Side-chain chemistry at the interface between an antibody Fv and a Nevskia YciI family protein

A surface that mixes exposed nonpolar groups with opposite charges poses a double problem: a binder must cover the former while replacing the water it strips from the latter. The largely helical site studied here, on a YciI family protein from Nevskia, presented alanines, valines, a proline and a tyrosine alongside an adjacent arginine and glutamate. All structures and effects described were computational predictions and may not reflect real binding.

The target sequence, possibly a single domain, was: MKHFLVESTYLVPLATLETVRGAHRVYLQAGIDQGMVLCAGPQASGVGGVILVRGDSQETIEAFFASDPYVREGFARYRYVEFKPVLHAPLLADWTGAA

The starting antibody Fv was: VH: QVQLQESGPGLVAPSQSLSITCTVSGFSLTNRFYNWVRQPPGKGLEWLGMITNSGSTYYNSALKSRLSISKDNSKSQVFLKMNSLHTDDTARYYCARDRYASMRYWGQGTTVTVSS VL: DIVLTQSPASLSASVGETVTITCRASGNIYNYLAWYQQKQGKSPQLLVYYADNLADGVPSRFSGSGSGTQYSLKINSLQPDDFGSYYCQHSFGTITFGGGTKLEIK

Predicted starting complex, target first:
Amino acid sequence: MKHFLVESTYLVPLATLETVRGAHRVYLQAGIDQGMVLCAGPQASGVGGVILVRGDSQETIEAFFASDPYVREGFARYRYVEFKPVLHAPLLADWTGAA
Amino acid sequence: QVQLQESGPGLVAPSQSLSITCTVSGFSLTNRFYNWVRQPPGKGLEWLGMITNSGSTYYNSALKSRLSISKDNSKSQVFLKMNSLHTDDTARYYCARDRYASMRYWGQGTTVTVSS
Amino acid sequence: DIVLTQSPASLSASVGETVTITCRASGNIYNYLAWYQQKQGKSPQLLVYYADNLADGVPSRFSGSGSGTQYSLKINSLQPDDFGSYYCQHSFGTITFGGGTKLEIK
């Protein structure tokens, strides 16, 4: 099990993102329901978003996000940073260590 | 205006391979997903596979071993190849361009008959 | 793989009637559902995307609804041009079409 910070960079104005933001959020909810996505949200600066995610490989994570409306429509570019969660709050033990 | 046009062989013998080209005009291939769909005579629509904007491919699980989808961005073309044809592969074959996780633009389709 | 069960398989109706076609998914598809119309001898045409968004140029008498595993296409006040086949399609993960609904004039 590998863990990633996924950083998105918006390639279009926020008004254009809004046309698919609902579908994007529902897609991330599906990732949460599958135990893949921990959390996600927009950066305070407004230039992109952040998603914490786990999976078998970066290829698996990229395959999942290929169908994310932001990527599928070409509205955002995603960058993948693998990390090892060697420190975590007890609440996150199952997501970060177990599997 | 986005236009898609399929061109294929028309008639193909069983056990041979099928190759169909979808030519796209009005848009670059690099920013959208493309799908292949077929429809046997008198029957419903069957999704075959897709190619993403990055070139990743996904296939109908029942047909995956026989399918290959590719594209050439410089020629604005998407390609379908299907191996080991059977007579029940006779169908009208469509390419379609993705928009909002749906097939927004369709080609007219090309009929492929698999017969000896 | 998620299976779509489309109902009814065929339907007879008169001009001016209101009809509803349903599409049931074997698992949650998160509103990633589209509806298509196909007239005899023509390519399919997109009617609805993301469950309830009407595609450009589609008459407002068409509407989509639903969530989770249950989705519907409603056609108010049928016109002669509305007769043909209708398909639902999900795009959550892989892509699957429903079996179709043939809408015939009564």

Residues were numbered sequentially along each chain, not by an antibody convention. In the starting model, the heavy chain gathered around target R72 and E73, while light-chain aromatics covered target A23, V26, Y27, A30 and P69. Each mutant was made from, and compared with, the best design up to that point, termed the baseline.

The first mutant combined heavy-chain N31R with light-chain Y30D. N31 had only grazed target R72, whereas Y30 had rested on target V26 and A30 and hydrogen-bonded to target D33. The predicted interaction lost much of its strength against the baseline. No reliable pose emerged, but each mutation plausibly brought like charges together, near target R72 and D33 respectively.

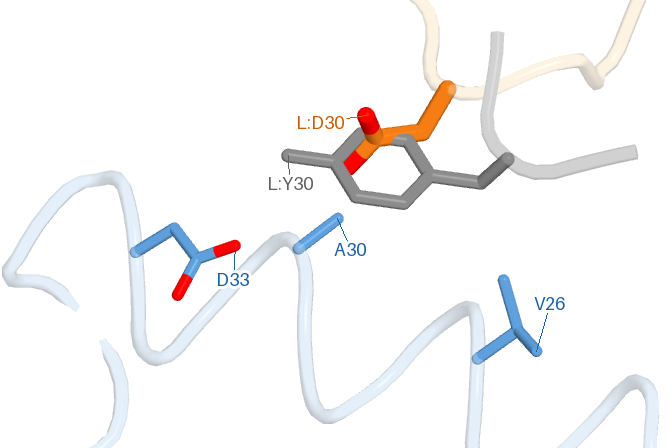
Light-chain Y30D near target V26, A30 and D33, with the old side chain gray, the new one orange and target residues blue. Dashes in these pictures mark polar contacts in a single prediction; some don't hold up in repeat predictions, and the text doesn't count them.

Heavy-chain R32H and Y100N were made together. R32 had hydrogen-bonded to the backbone of target E73; Y100 had lain against target V20 and E73, its own backbone hydrogen-bonding to the latter. In this mutant, the modelled association was far weaker than in the baseline. Its placement was uncertain, though the shorter side chains may have failed to reach their partners.

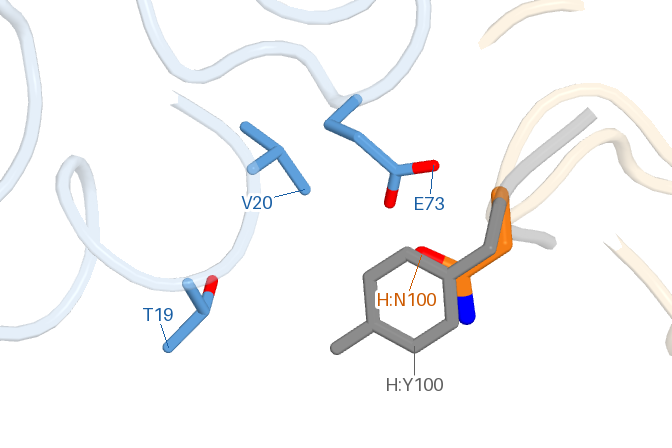
Heavy-chain Y100N near target T19, V20 and E73.

Heavy-chain F33S and light-chain F92V replaced rings that had contacted target R72 and target Y27 and A30, respectively. Once both were made, the predicted interaction was severely undermined. The complex could not be modelled with confidence, perhaps because serine and valine left gaps where broad aromatic faces had been.

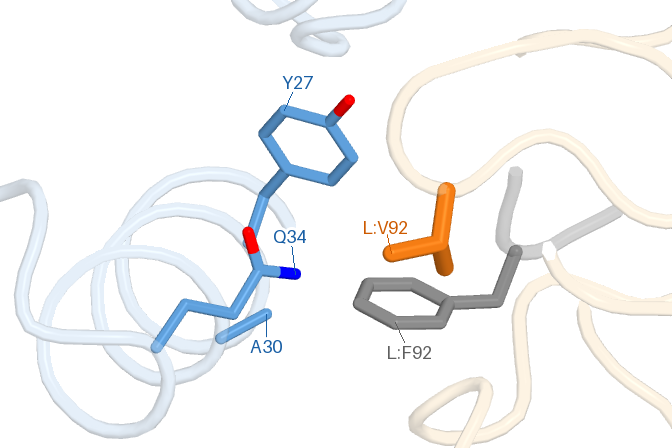
Light-chain F92V near target Y27, A30 and Q34.

Heavy-chain D98K was paired with light-chain Y30I. D98 had formed a salt bridge with target R72 while lying near the like charge of target E73, and Y30 had spanned target V26, A30 and D33. With these mutations, affinity was expected to decrease sharply. No dependable pose was found. Lysine would probably repel the arginine, and isoleucine, although hydrophobic, could not replace the tyrosine's hydrogen bond.

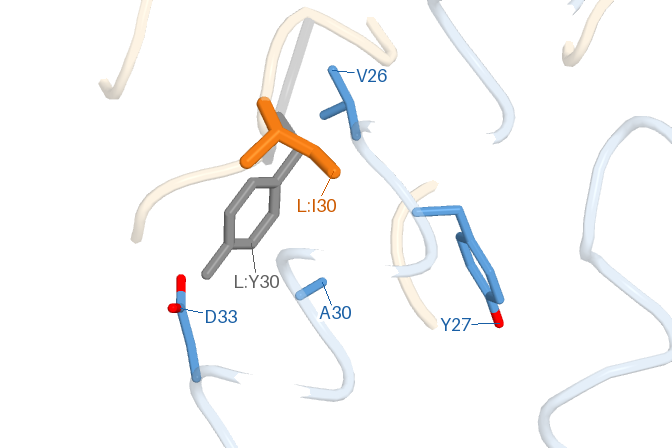
Light-chain Y30I, laid onto the baseline pose, near target V26, Y27, A30 and D33.

Heavy-chain F33T and light-chain S91K both concerned target R72, which F33 had pressed against and S91 had scarcely reached. With the pair introduced, predicted affinity fell steeply. The binding geometry was unresolved, but either losing the ring or adding a long cation beside the arginine could have been responsible.

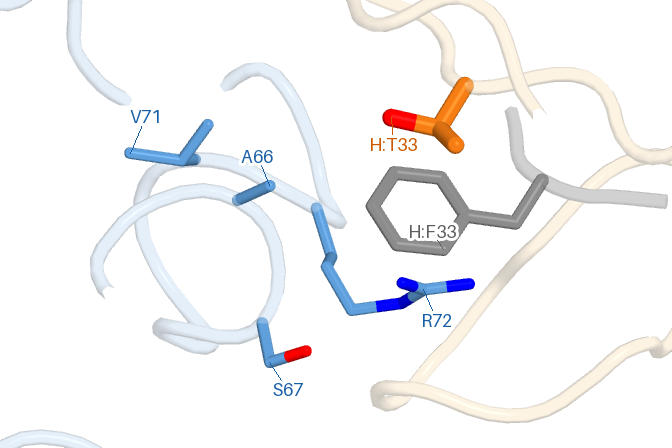
Heavy-chain F33T near target A66, S67, V71 and R72.

Heavy-chain R99V and Y100T altered neighbours in CDR-H3. R99 had formed a salt bridge with target E73, and Y100 had covered target V20 and E73. Adding these mutations was predicted to make binding much weaker. No trustworthy pose remained; presumably the glutamate had lost both a countercharge and its aromatic cover.

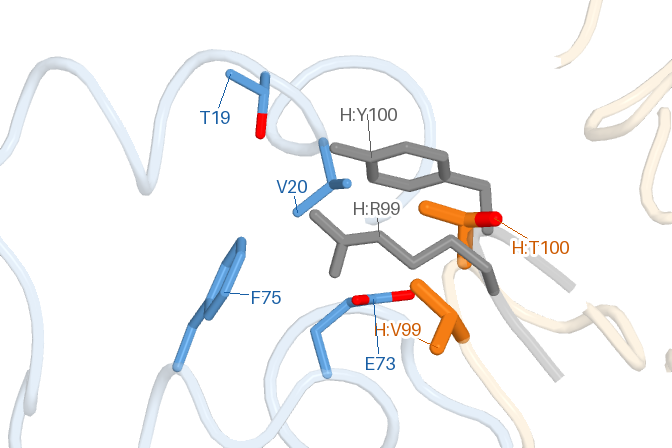
Heavy-chain R99V and Y100T near target T19, V20, E73 and F75.

Heavy-chain Y100G, made alone, removed the side chain that had lain over target V20 and E73. The computed interaction lost considerable strength relative to the baseline. Although no pose was credible, the loss here belonged to a single position. Glycine could in principle keep the backbone hydrogen bond, so the ring's packing, or the tyrosine's restraint of the loop, probably mattered.

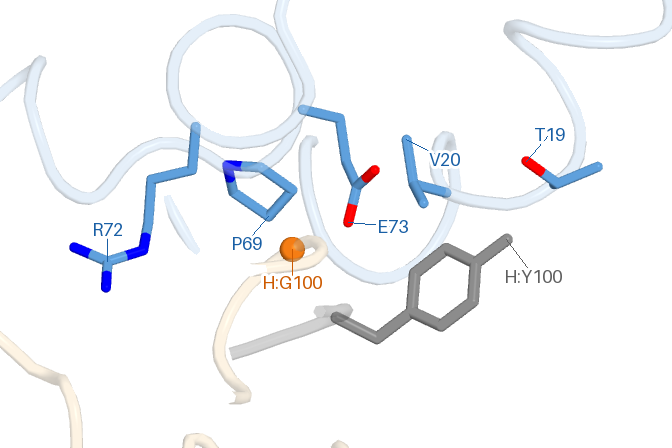
Heavy-chain Y100G near target V20, P69, R72 and E73.

Heavy-chain Y100R was combined with light-chain S91A, changing the tyrosine on target V20 and E73 and the serine at the margin of target R72. In this mutant, predicted binding was far weaker than in the baseline. The Fv again lacked a reliable placement. Length and a charge complementary to the glutamate seemed not to substitute for the ring, although S91A may have shared the blame.

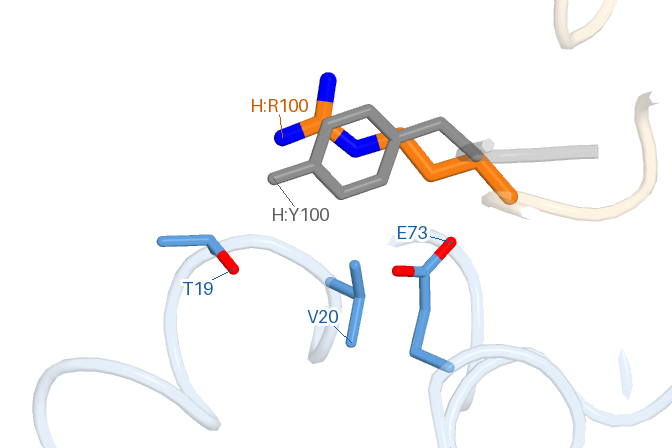
Heavy-chain Y100R near target T19, V20 and E73.

Heavy-chain A101S was made with light-chain G93P. A101 had sat against target R72, and G93 had made no lasting target contact. Once these mutations were made, the modelled interaction was strengthened, and this mutant became the baseline. S101 still met the arginine and P93 remained without a steady partner, so contacts did not explain the gain. Proline may have stiffened CDR-L3, but neither mutation was tested alone.

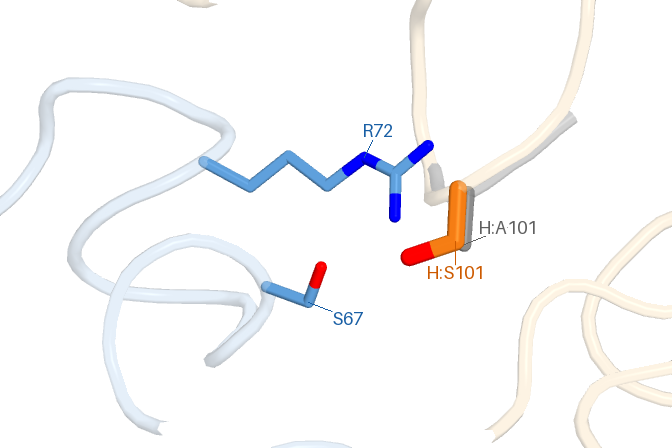
Heavy-chain A101S near target S67 and R72.

Light-chain Y30R and Y50N replaced the tyrosine on target V26, A30 and D33 and the one on target A23. With this combination, affinity was expected to drop substantially. The model gave no convincing pose. Arginine might have paired with the aspartate, but both replacements probably suited the nonpolar helix face poorly.

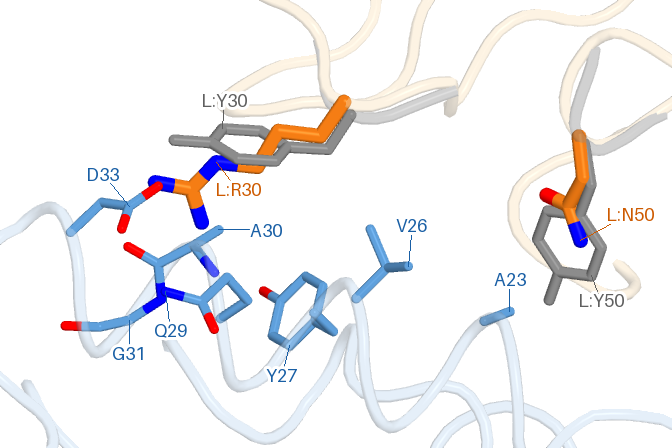
Light-chain Y30R and Y50N, laid onto the baseline pose, near target A23, V26, A30 and D33.

Heavy-chain F33Y added a hydroxyl to a ring that, in the current baseline, touched target A66 and R72. With it introduced, predicted affinity rose, and the mutation was carried forward. Y33 preserved that packing and hydrogen-bonded to the backbone of target A66. The hydroxyl probably satisfied an exposed carbonyl without sacrificing the ring that the serine and threonine mutants had lacked.

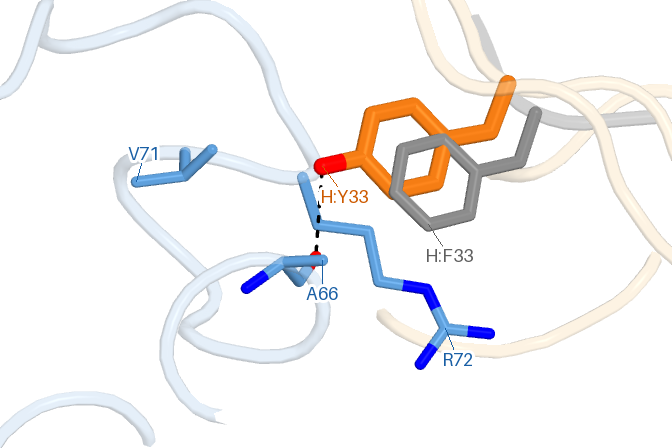
Heavy-chain F33Y near target A66, V71 and R72.

Heavy-chain N31D placed a negative charge at a position that now just brushed target E73. Adding it was predicted to make binding essentially no different, and the baseline stood. D31 remained peripheral, while heavy-chain R32 gained a salt bridge with target E73. Such an exposed ion pair may have been worth little in competition with water.

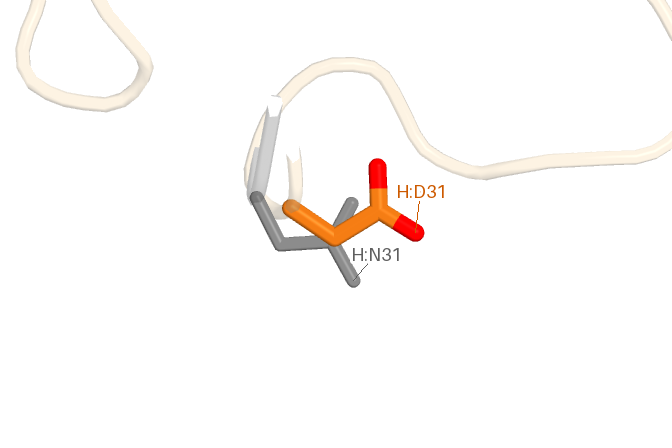
Heavy-chain N31D, with no target residue close enough to be drawn.

Light-chain N31G and Y32F came next. N31 had lacked a steady target contact, while Y32 had hydrogen-bonded to the backbone of target A23 and nestled against target A23, Y27 and P69. The predicted interaction gained strength over the baseline, and both mutations were retained. G31 stayed clear of the target; F32 lost the hydrogen bond but kept the packing and reached target V26. Elsewhere, light-chain Y30 settled against target D33, and the light-chain P93 backbone hydrogen-bonded to target S67. The nonpolar patch may have preferred phenylalanine, or glycine may have let the loop adjust.

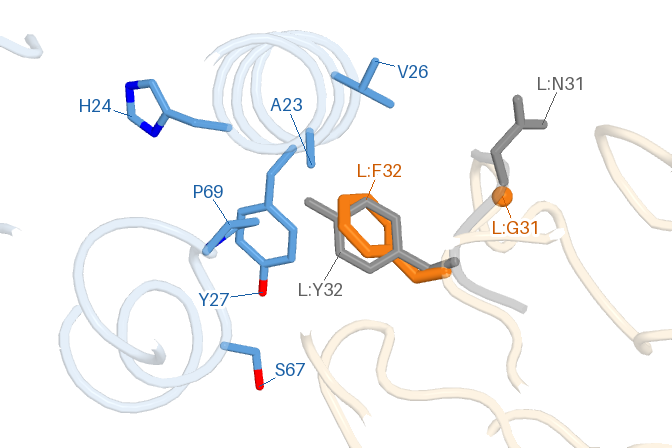
Light-chain N31G and Y32F near target A23, V26, Y27 and P69.

Heavy-chain S102E accompanied light-chain S91G. S102 had made no persistent target contact, and S91 had only skimmed target S67 and R72. In this mutant, the computed association was much weaker than in the baseline. No pose was reliable, and the slight original contacts offered no explanation. Every mutant altering S91 had fared badly, hinting at a structural role, but each had carried another mutation.

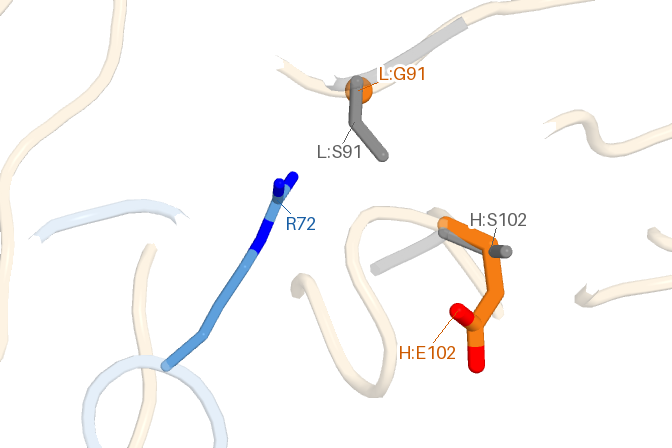
Heavy-chain S102E and light-chain S91G, laid onto the baseline pose, near target R72.

Heavy-chain N31D was then combined with heavy-chain S56G. N31 had lain at the fringe of target E73 and G74, and S56 had no stable target partner. Once both were made, the predicted interaction was preserved at about the baseline level, and neither was kept. D31 grazed target E73, G56 remained unengaged, and the salt bridge from heavy-chain R32 to target E73 reappeared, again without evident benefit.

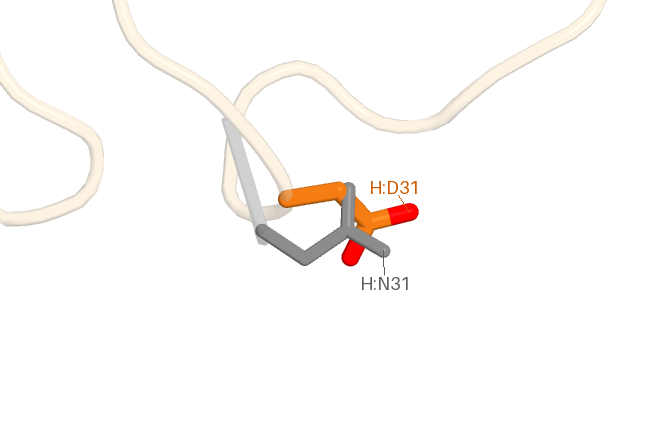
Heavy-chain N31D, with no target residue within drawing range.

Heavy-chain N31D was also paired with light-chain I95T. N31 had lightly touched target E73 and G74, as I95 had target R72. With these mutations, affinity was expected to increase, and the mutant became the baseline. Both new residues stayed marginal, but besides the heavy-chain R32 salt bridge, heavy-chain M50 now met target R72 and light-chain F92 reached target F64. Since N31D had been neutral earlier, the smaller threonine was the likelier cause, perhaps allowing closer seating, though it was never tested alone.

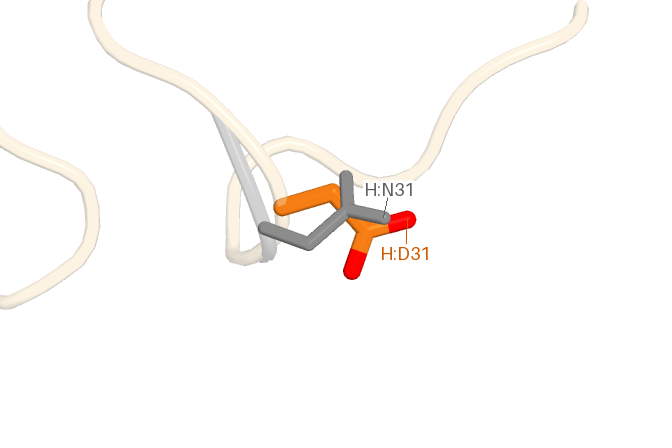
Heavy-chain N31D, with no target residue near enough to appear.

Heavy-chain D31M exchanged the aspartate bordering target E73 for an uncharged side chain. With it introduced, predicted affinity held roughly steady, and D31 was retained. M31 made similarly slight contact, and heavy-chain R32 lost its salt bridge to target E73, further suggesting that this bridge contributed little.

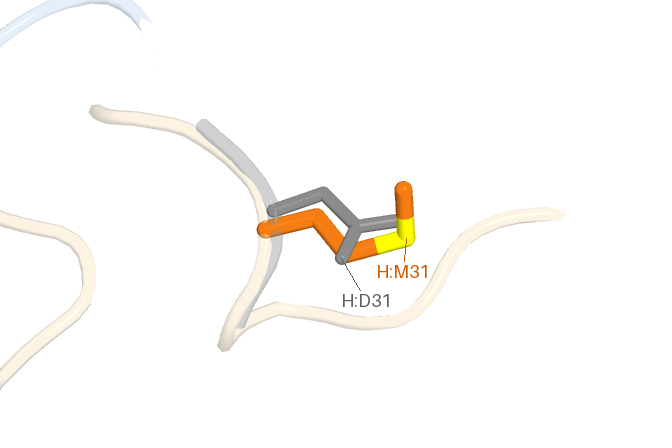
Heavy-chain D31M, with no target residue close enough to be shown.

The best design overall therefore carried heavy-chain N31D, F33Y and A101S with light-chain N31G, Y32F, G93P and I95T. Its interface was modelled confidently, and its predicted binding was far stronger than that of the starting Fv.

Its sequence was: VH: QVQLQESGPGLVAPSQSLSITCTVSGFSLTDRYYNWVRQPPGKGLEWLGMITNSGSTYYNSALKSRLSISKDNSKSQVFLKMNSLHTDDTARYYCARDRYSSMRYWGQGTTVTVSS VL: DIVLTQSPASLSASVGETVTITCRASGNIYGFLAWYQQKQGKSPQLLVYYADNLADGVPSRFSGSGSGTQYSLKINSLQPDDFGSYYCQHSFPTTTFGGGTKLEIK

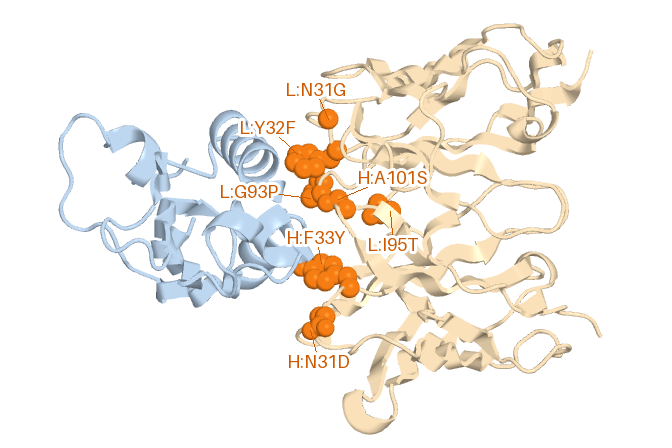
The final complex, with the target pale blue, the binder pale orange and side chains that differ from the start as orange spheres.

Taken together, the predictions favored aromatic cover of the target's nonpolar surfaces and complementary charges at target R72 and E73. The clearest single-mutation evidence supported tyrosine at heavy-chain 100, over target V20 and E73, and at heavy-chain 33, where a ring met target R72 and a hydroxyl reached the target A66 backbone. Paired mutations were consistent with keeping heavy-chain D98 opposite the arginine, heavy-chain R32 and R99 opposite the glutamate, and light-chain Y30, Y50 and F92 along the helix spanning target A23 to D33. Light-chain 32 appeared to need no hydroxyl, and heavy-chain 31 accepted asparagine, aspartate or methionine.

The predictions disfavored replacing interface rings with small, aliphatic or charged side chains and, less certainly, placing cations beside target R72 or altering light-chain S91. They favored keeping the aromatic and charged core while making modest changes around it, such as the combinations that introduced light-chain P93, G31 and T95.